# Editing a minibinder against the glucose-specific EIIA component

The starting design is a 63-residue minibinder with three strands followed by a helix, and its predicted position on the target is uncertain. That target is the PTS system glucose-specific EIIA component from Alteromonadaceae.

Target sequence: MGLFSKLVTGENIPEHKAAVPIISPLNGKILPLDQYPCPIFKERLMGEGVALEPAGYQVFSPFDGLVEFYPRTSHQIRLKSKQGVKLLIQFGFESDRLMGEGFRLKTKEGAKVSRGDLLLEFDLPKLKQKLNSHLFAVTILNSQKLKGILPQRQQVMAMQDLLMTLYV

Starting binder: MRVRELLSPSVNFFEIDGKKGELEIGVDSKNNKVYAIIPDDDDDVKEMTLEELVKKVQEFLNS

Structure prediction before any mutation:
């Protein structure tokens, strides 16, 4: 068992006070986080979560909150919900090397966001052409405070389908 | 000039939030290298193995 792993299964849900659903911020297919090719993510140093095979061209906020980090290189966003969930979305692998090409930022660091607000538009064909991996990652930076995370195993539509459940 | 600015342009930096601040780490997938930026030193950059970096992050988060 990894030092930072918080994965649970439907058969092994730990004792908890609440279950917090995280709806998917983008269209895609949920994959194990171990398939994201960054060693730091694989070791859960950036939190527990999932990888995503992205589809479509838009990323939305799954909750009301604040944009805590959104660099001009456009390779990731960090959100904090009103309940204190710190969500990280990584847009492709090493995509900061594109210097913004293939991305259109729709919010900014420091902005207040509502559930459903548009965060990013991305050019998936360009990402597939230019990056060694176009996989995204979605992780919970403060996952060590949780009892566990149950990721779903499904295709997801943005803002419709469950991505993962957090057990507090 | 910070020492981290002397690293290869292929290095990507990440911030890990702890109780007392942030720990900065670098990942160079092209050259298979990882680094920590030591907050208590003169912003020195320390190359290490991934296993060593994981242990350092664990210690940082527990401090």
């Amino acid at each position: 068992m990894g030092l930072f792993s918080k994965l649970v299964t439907g058969e092994n849900i730990p004792e908890h006070k609440a279950a917090v659903p995280i709806i998917s911020p983008l269209n895609g297919k949920i994959l194990p986080l171990d398939q994201y090719p960054c060693p730091i993510f694989k070791e859960r140093l950036m939190g527990e979560g999932v990888a995503l095979e992205p589809a479509g061209y838009q990323v939305f906020s799954p909750f009301d909150g604040l944009v805590e980090f959104y660099p001009r290189t456009s390779h990731q966003i960090r959100l904090k919900s009103k309940q204190g969930v710190k969500l990280l979305i990584q847009f492709g692998f090493e995509s900061d090397r594109l210097m913004g090409e293939g991305f259109r930022l729709k919010t900014k660091e420091g902005a207040k966001v509502s559930r459903g607000d548009l965060l990013l538009e991305f050019d998936l064909p360009k990402l597939k052409q230019k990056l060694n991996s176009h996989l995204f990652a979605v992780t919970i930076l403060n996952s060590q405070k949780l009892k566990g995370i149950l990721p779903q195993r499904q295709q997801v539509m943005a803002m419709q389908d469950l991505l993962m459940t957090l057990y507090v | 000039m910070r020492v981290r600015e002397l690293l290869s342009p292929s290095v990507n930096f990440f911030e890990i939030d702890g109780k007392k601040g942030e720990l900065e780490i670098g990942v160079d997938s092209k050259n298979n290298k990882v680094y920590a930026i030591i907050p208590d030193d003169d912003d020195d950059v320390k190359e290490m193995t991934l296993e060593e970096l994981v242990k350092k992050v664990q210690e940082f988060l527990n401090s």

All structures and outcomes here are predictions, and none has been checked by experiment. Each round edits the baseline, meaning the best design so far, and is judged against it. The starting design is the first baseline.

## The first and second strands

Round 1 makes E15Q in the binder's first strand. Following this edit, the binder is predicted to bind about as strongly as before. Glutamine keeps the reach of glutamate but drops its negative charge. Neither version has a reliable placement on the target, so their contacts cannot be compared, and the baseline keeps Glu15.

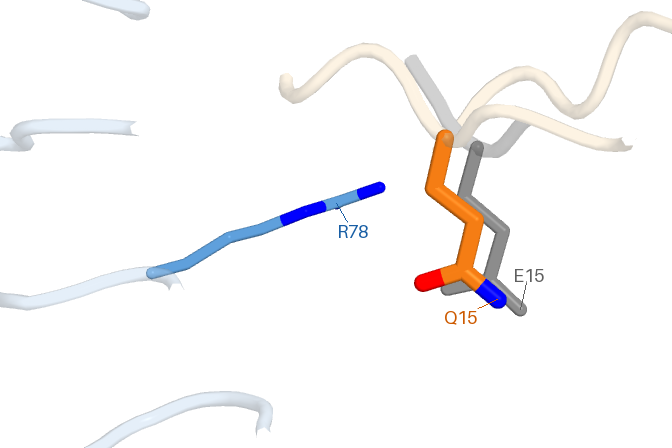
E15Q with target Arg78, showing the old side chain in gray, the new one in orange and the target residue in blue. Throughout, dashed lines are the polar contacts of just the one model drawn; a bond that most other predictions lack is treated as absent in the text.

Round 2 moves one position along, to I16E. Predicted consequence: weakened binding. No dependable contacts explain this, but glutamate is charged and suits a strand less well than isoleucine, so the cost may lie in the binder's own fold. Ile16 stays.

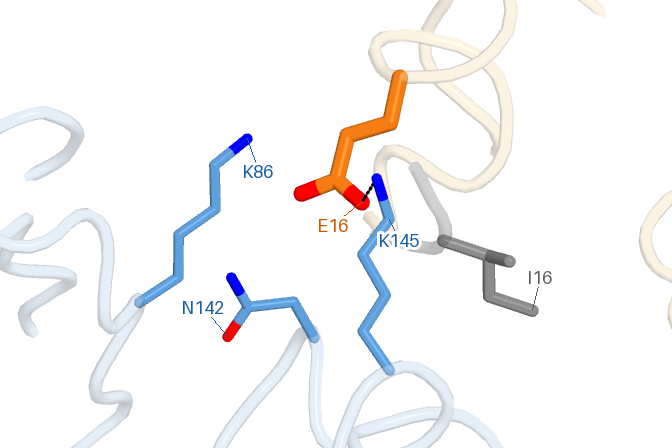
I16E with target Lys86, Asn142 and Lys145, the old binder laid onto the new pose.

Round 3 tries I25A in the second strand. Owing to this edit, the modelled complex weakens. The binder's placement is uncertain before and after. Alanine removes most of a branched hydrophobic side chain, which could cost packing or strand stability, and the edit is dropped.

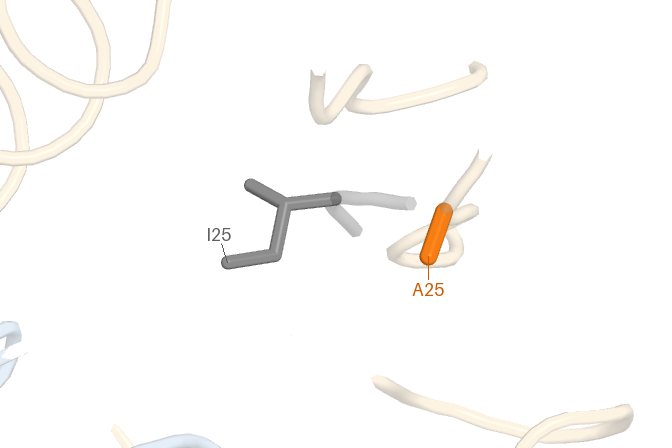
I25A, with the old binder overlaid on the new pose and no target residue near enough to draw.

## The helix and the loops

Round 4 places L53Y in the helix. Following this edit, the binder is expected to bind more weakly. Tyrosine brings a rigid ring and a polar hydroxyl, which may fit poorly where leucine sits, though there is no settled interface to confirm it. The baseline keeps Leu53.

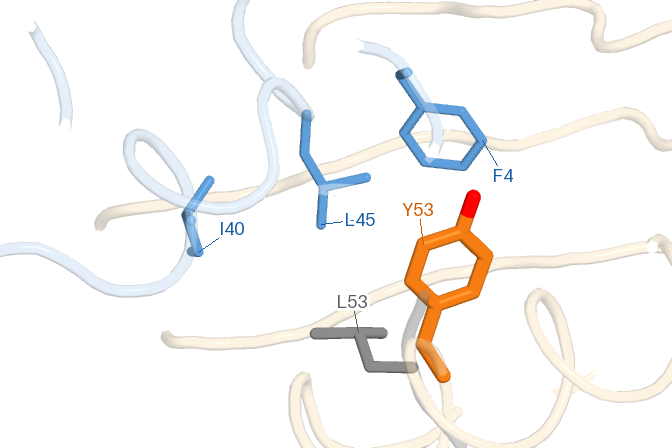
L53Y with target Phe4, Ile40 and Leu45.

Round 5 reverses a charge with R4E, in a loop near the binder's N terminus. Computed consequence: binding roughly preserved. Binder Arg4 has no trustworthy position relative to the target, and Glu4 makes no consistent contact with it, which suggests that charge here matters little. The edit is not carried forward.

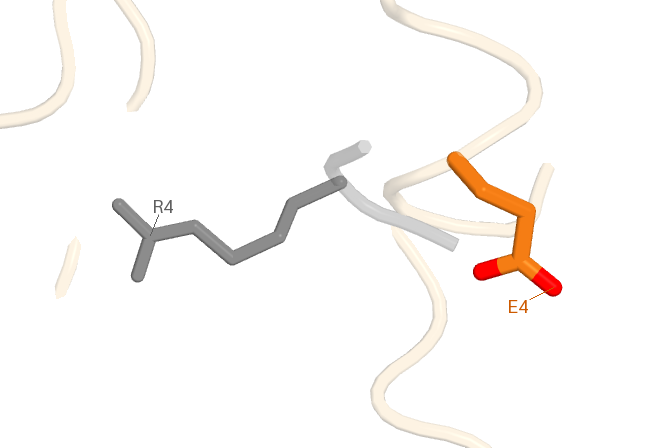
R4E, with the old binder superimposed on the new pose and no target residue within drawing range.

Round 6 makes S10V in the loop before the first strand. Owing to this edit, the complex is predicted to weaken. Valine replaces a small side chain that can hydrogen bond with a branched, nonpolar one that may restrict the loop. The contacts are too uncertain to test that idea. Ser10 remains.

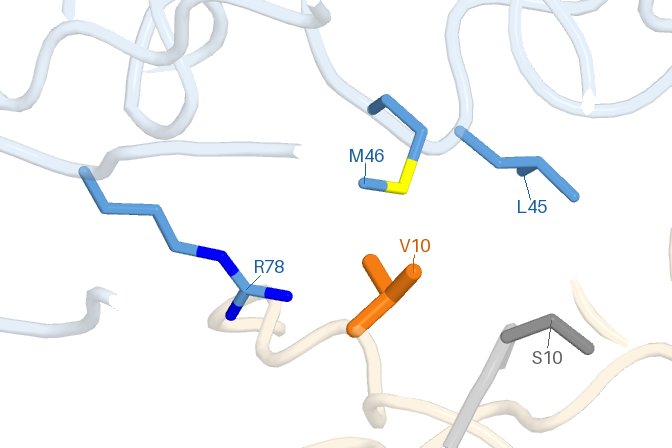
S10V with target Leu45, Met46 and Arg78, the old binder laid onto the new pose.

Round 7 shortens a loop side chain with E5D. Following this edit, predicted binding is about as strong as before. Aspartate retains the negative charge with one less methylene group, and neither version settles into a clear position on the target. The baseline is unchanged.

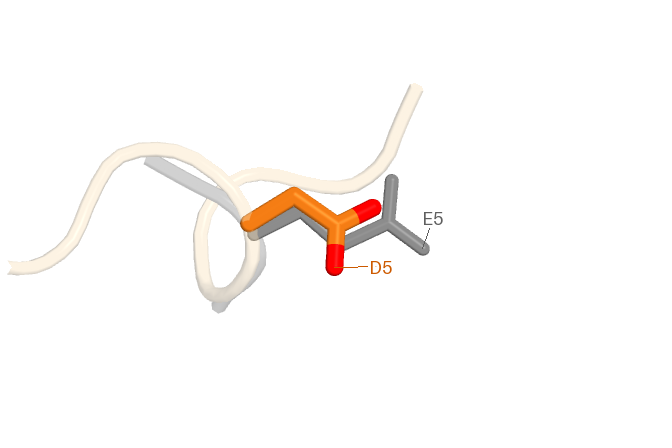
E5D, with the old binder overlaid on the new pose and no target residue close enough to show.

## The strands and the far end of the helix

Round 8 returns to the second strand with I25V. Modelled consequence: binding essentially preserved. The placement remains unresolved. Valine, unlike alanine, shares isoleucine's branch at the beta carbon, a shape that favors strands and may explain the tolerance. With no clear gain, Ile25 stays.

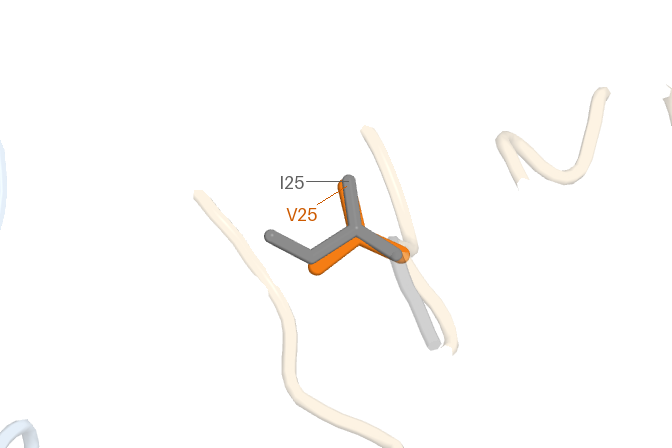
I25V, with the old binder laid onto the new pose and no target residue near enough to draw.

Round 9 removes a helix side chain with V57G. After this edit, the complex is predicted to hold about as well as before. Glycine usually destabilizes helices and offers little to pack against, yet no clear penalty appears, and the uncertain contacts do not say why. The baseline keeps Val57.

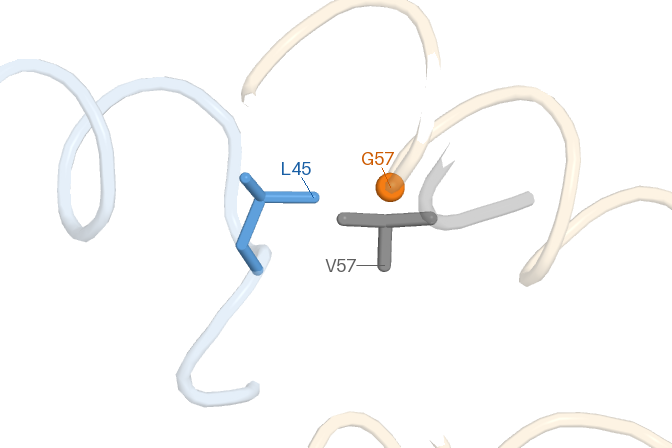
V57G with target Leu45.

Round 10 puts D17Y into the first strand. Following this edit, the binder is expected to bind about as strongly as the baseline. Trading a short acidic side chain for a large aromatic one leaves the binder without a defined seat on the target. Asp17 is retained.

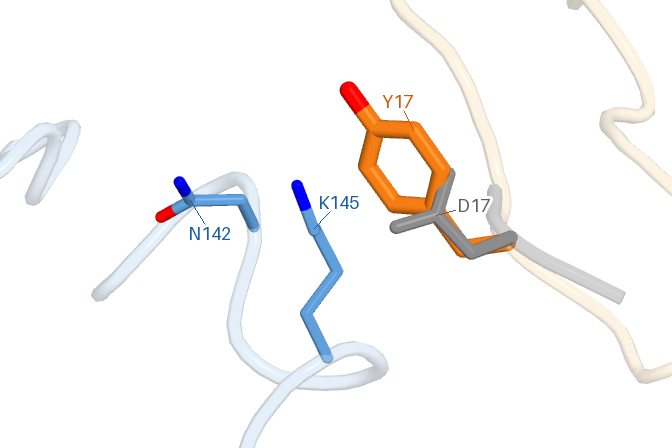
D17Y with target Asn142 and Lys145, the old binder superimposed on the new pose.

Round 11 makes L61A near the end of the helix. Predicted consequence: weaker binding. Alanine suits a helix, so the loss of leucine's hydrophobic surface is a likelier cause than a disturbed backbone, although neither design offers reliable contacts. Leu61 stays.

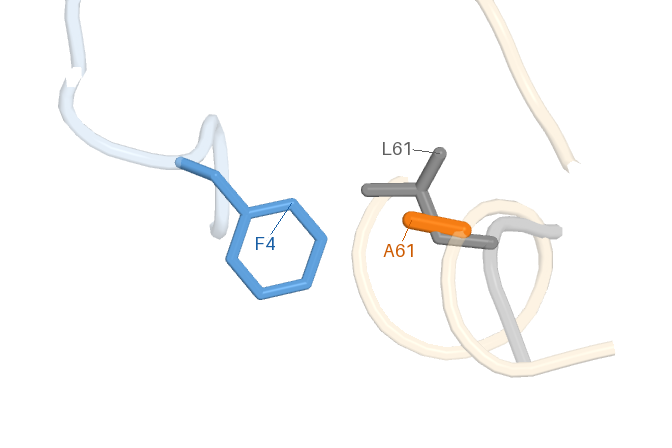
L61A with target Phe4, the old binder overlaid on the new pose.

Round 12 tries I25M in the second strand. Owing to this edit, the computed complex weakens, again with no clear placement. Methionine is hydrophobic and similar to isoleucine in volume, but flexible and unbranched. Since alanine also loses ground while valine holds it, binder position 25 seems to prefer beta branching. The edit is dropped.

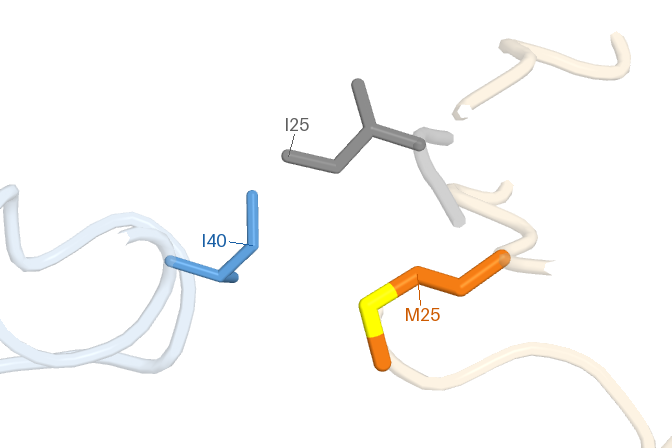
I25M with target Ile40, the old binder laid onto the new pose.

Round 13 revisits the helix with V57W. Following this edit, the binder is predicted to bind more weakly. The contacts are unresolved on both sides of the change. Given that glycine is tolerated here, excess bulk may be more troublesome than a missing side chain. Val57 remains.

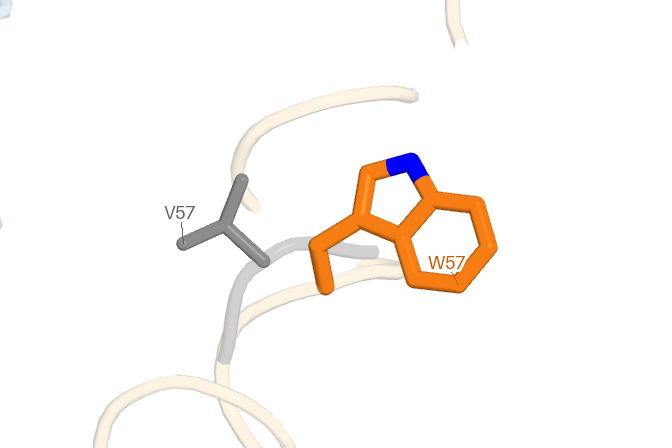
V57W, with the old binder superimposed on the new pose and no target residue within drawing range.

## The sheet and the C terminus

Round 14 makes I38L in the third strand. Computed consequence: binding largely preserved. Binder Ile38 cannot be placed reliably against the target, and its isomer Leu38 has no persistent contact there, so the change in shape probably falls outside the interface. The starting design is still the baseline.

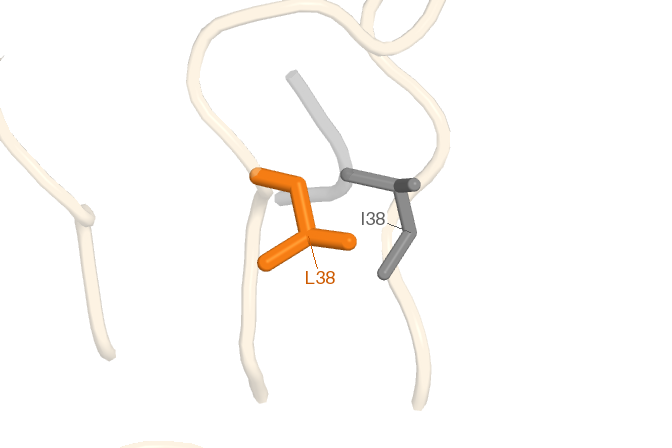
I38L, with no target residue close enough to show.

Round 15 makes V27W in the second strand. Owing to this edit, the complex is predicted to strengthen greatly. With Val27 the binder has no well-defined position, whereas Trp27 rests against target Cys38, Pro39, Ile40 and Phe93.

These target residues form a largely nonpolar patch drawn from two separate stretches of the chain. Tryptophan's broad indole ring can span such a surface, and aromatic rings pair well with both proline and phenylalanine. The likely explanation is that it supplies an anchor that valine is too short to provide. V27W is carried forward as the new baseline.

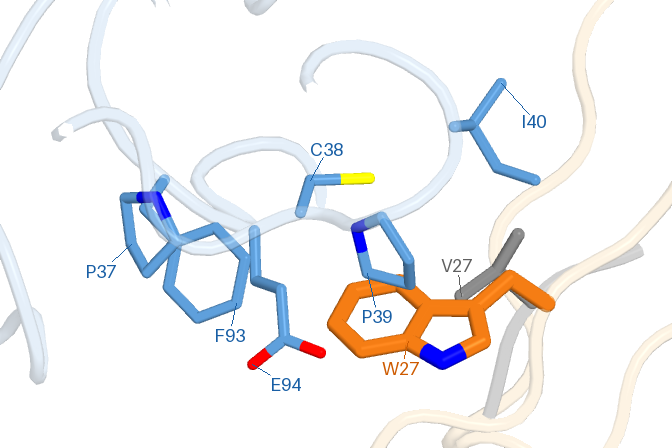
V27W with target Pro37, Cys38, Pro39, Ile40, Phe93 and Glu94.

Round 16 adds a negative charge at the binder's C terminus with S63D. Following this edit, modelled binding is about as strong as with V27W alone. Neither serine nor aspartate stays in touch with the target, which fits the lack of effect. The baseline keeps Ser63.

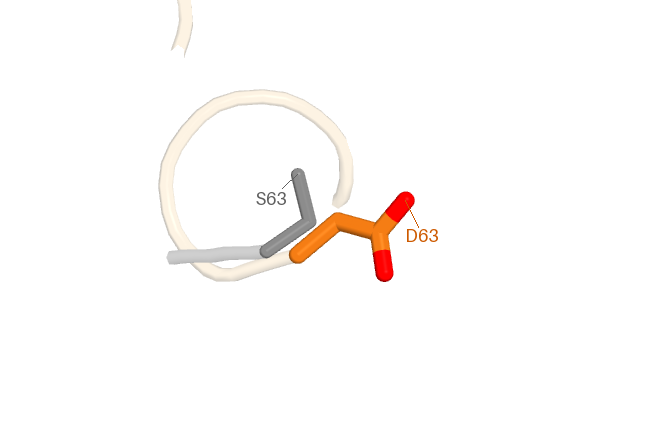
S63D, with no target residue near enough to draw.

Round 17 puts E15P into the first strand. Predicted consequence: weakened binding. Binder Glu15 makes a backbone hydrogen bond to target Arg78, and Pro15 keeps that bond while also leaning against target Phe69 and Arg78. Elsewhere, binder Ile25 gains contact with target Leu45, and target Phe4 gains binder Gln58 as a partner but loses binder Leu61.

Added contacts therefore do not guarantee a better design. Proline lacks a backbone amide hydrogen and constrains the chain, so it may distort the strand, and the lost Leu61 contact could also contribute. Glutamine, tolerated here in the starting design, imposes no such constraint. Glu15 stays.

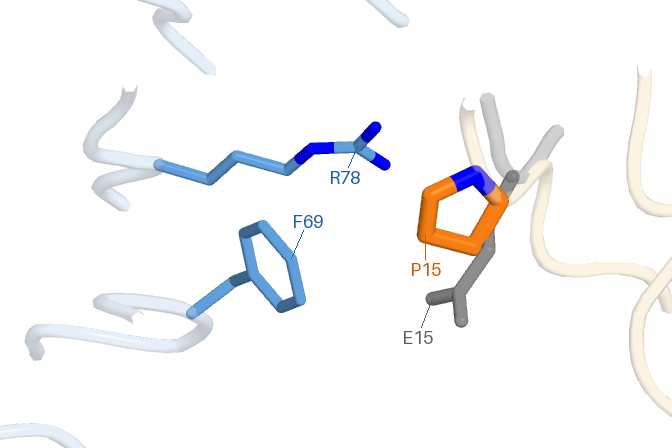
E15P with target Phe69 and Arg78.

Round 18 makes V34F in the third strand. Owing to this edit, the modelled complex strengthens. Binder Val34 only grazes target Ile40, while Phe34 lies against both Pro39 and Ile40. The longer aromatic side chain appears to close a gap, extending coverage of the nonpolar patch that binder Trp27 already meets. V34F joins the baseline.

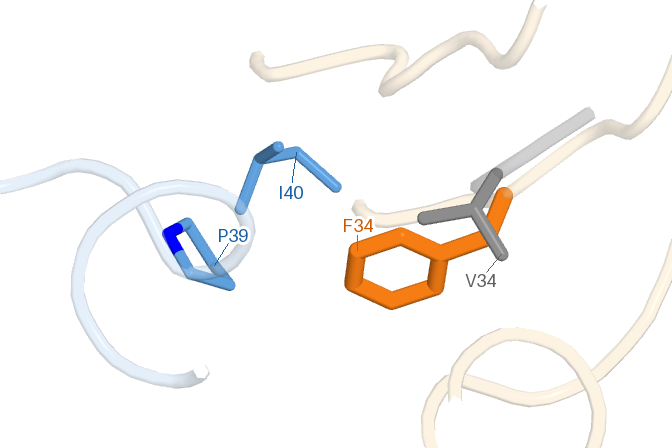
V34F with target Pro39 and Ile40.

## The interface as a whole

The best design overall is V27W+V34F. It is predicted to bind far more strongly than the starting design, with a confidently modelled interface.

Final binder: MRVRELLSPSVNFFEIDGKKGELEIGWDSKNNKFYAIIPDDDDDVKEMTLEELVKKVQEFLNS

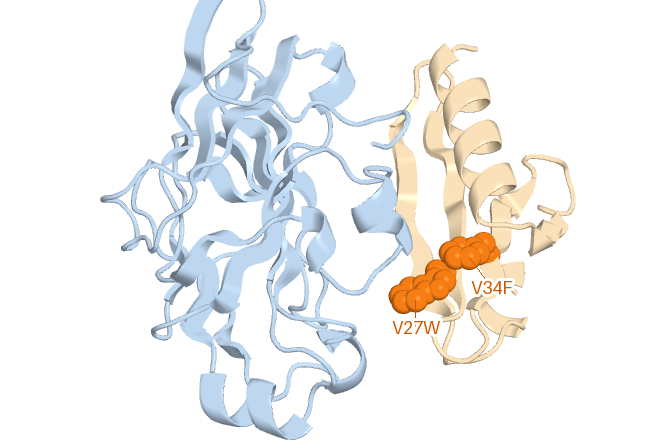
The whole final complex, with the target in pale blue, the binder in pale orange and the side chains changed by V27W+V34F as orange spheres.

The predictions favor a binder that covers the target's hydrophobic surface around Pro39 and Ile40 with aromatic side chains projecting from its strands. Tryptophan at binder position 27 brings the large gain, and phenylalanine at 34 adds to it. Binder Phe14, never edited, meets target Cys38, Ile40, Phe41 and Met46. Binder Ile25 also touches target Ile40, and the edits to the starting design favor isoleucine or valine there.

The binder's helix covers another mostly nonpolar area. Its Leu50 meets target Pro39 and Glu43, while its Leu53, Val54, Val57, Gln58 and Leu61 together cover target Leu3, Phe4 and Leu45. Medium-sized aliphatic side chains appear to suit this face, particularly leucine at 53 and 61.

Polar contacts complete the modelled interface. Binder Glu15 and Asp17 form salt bridges with target Arg78 and Lys86, respectively. Binder Asn12 and Ser29 hydrogen bond to target Glu94, and binder Ser10 makes a backbone hydrogen bond to target Arg97. Acidic side chains complement the target at binder positions 15 and 17, but are not shown to be essential, since removing either charge from the starting design changes little.

The predictions disfavor proline at binder position 15, glutamate at 16, valine at 10, alanine or methionine at 25, alanine at 61, and the large rings tried at 53 and 57. All but the proline are judged on a design of uncertain placement, so their lessons may not transfer fully to the final interface. Aromatic bulk is favored selectively, at the strand positions where a ring can reach the target's patch around Pro39 and Ile40.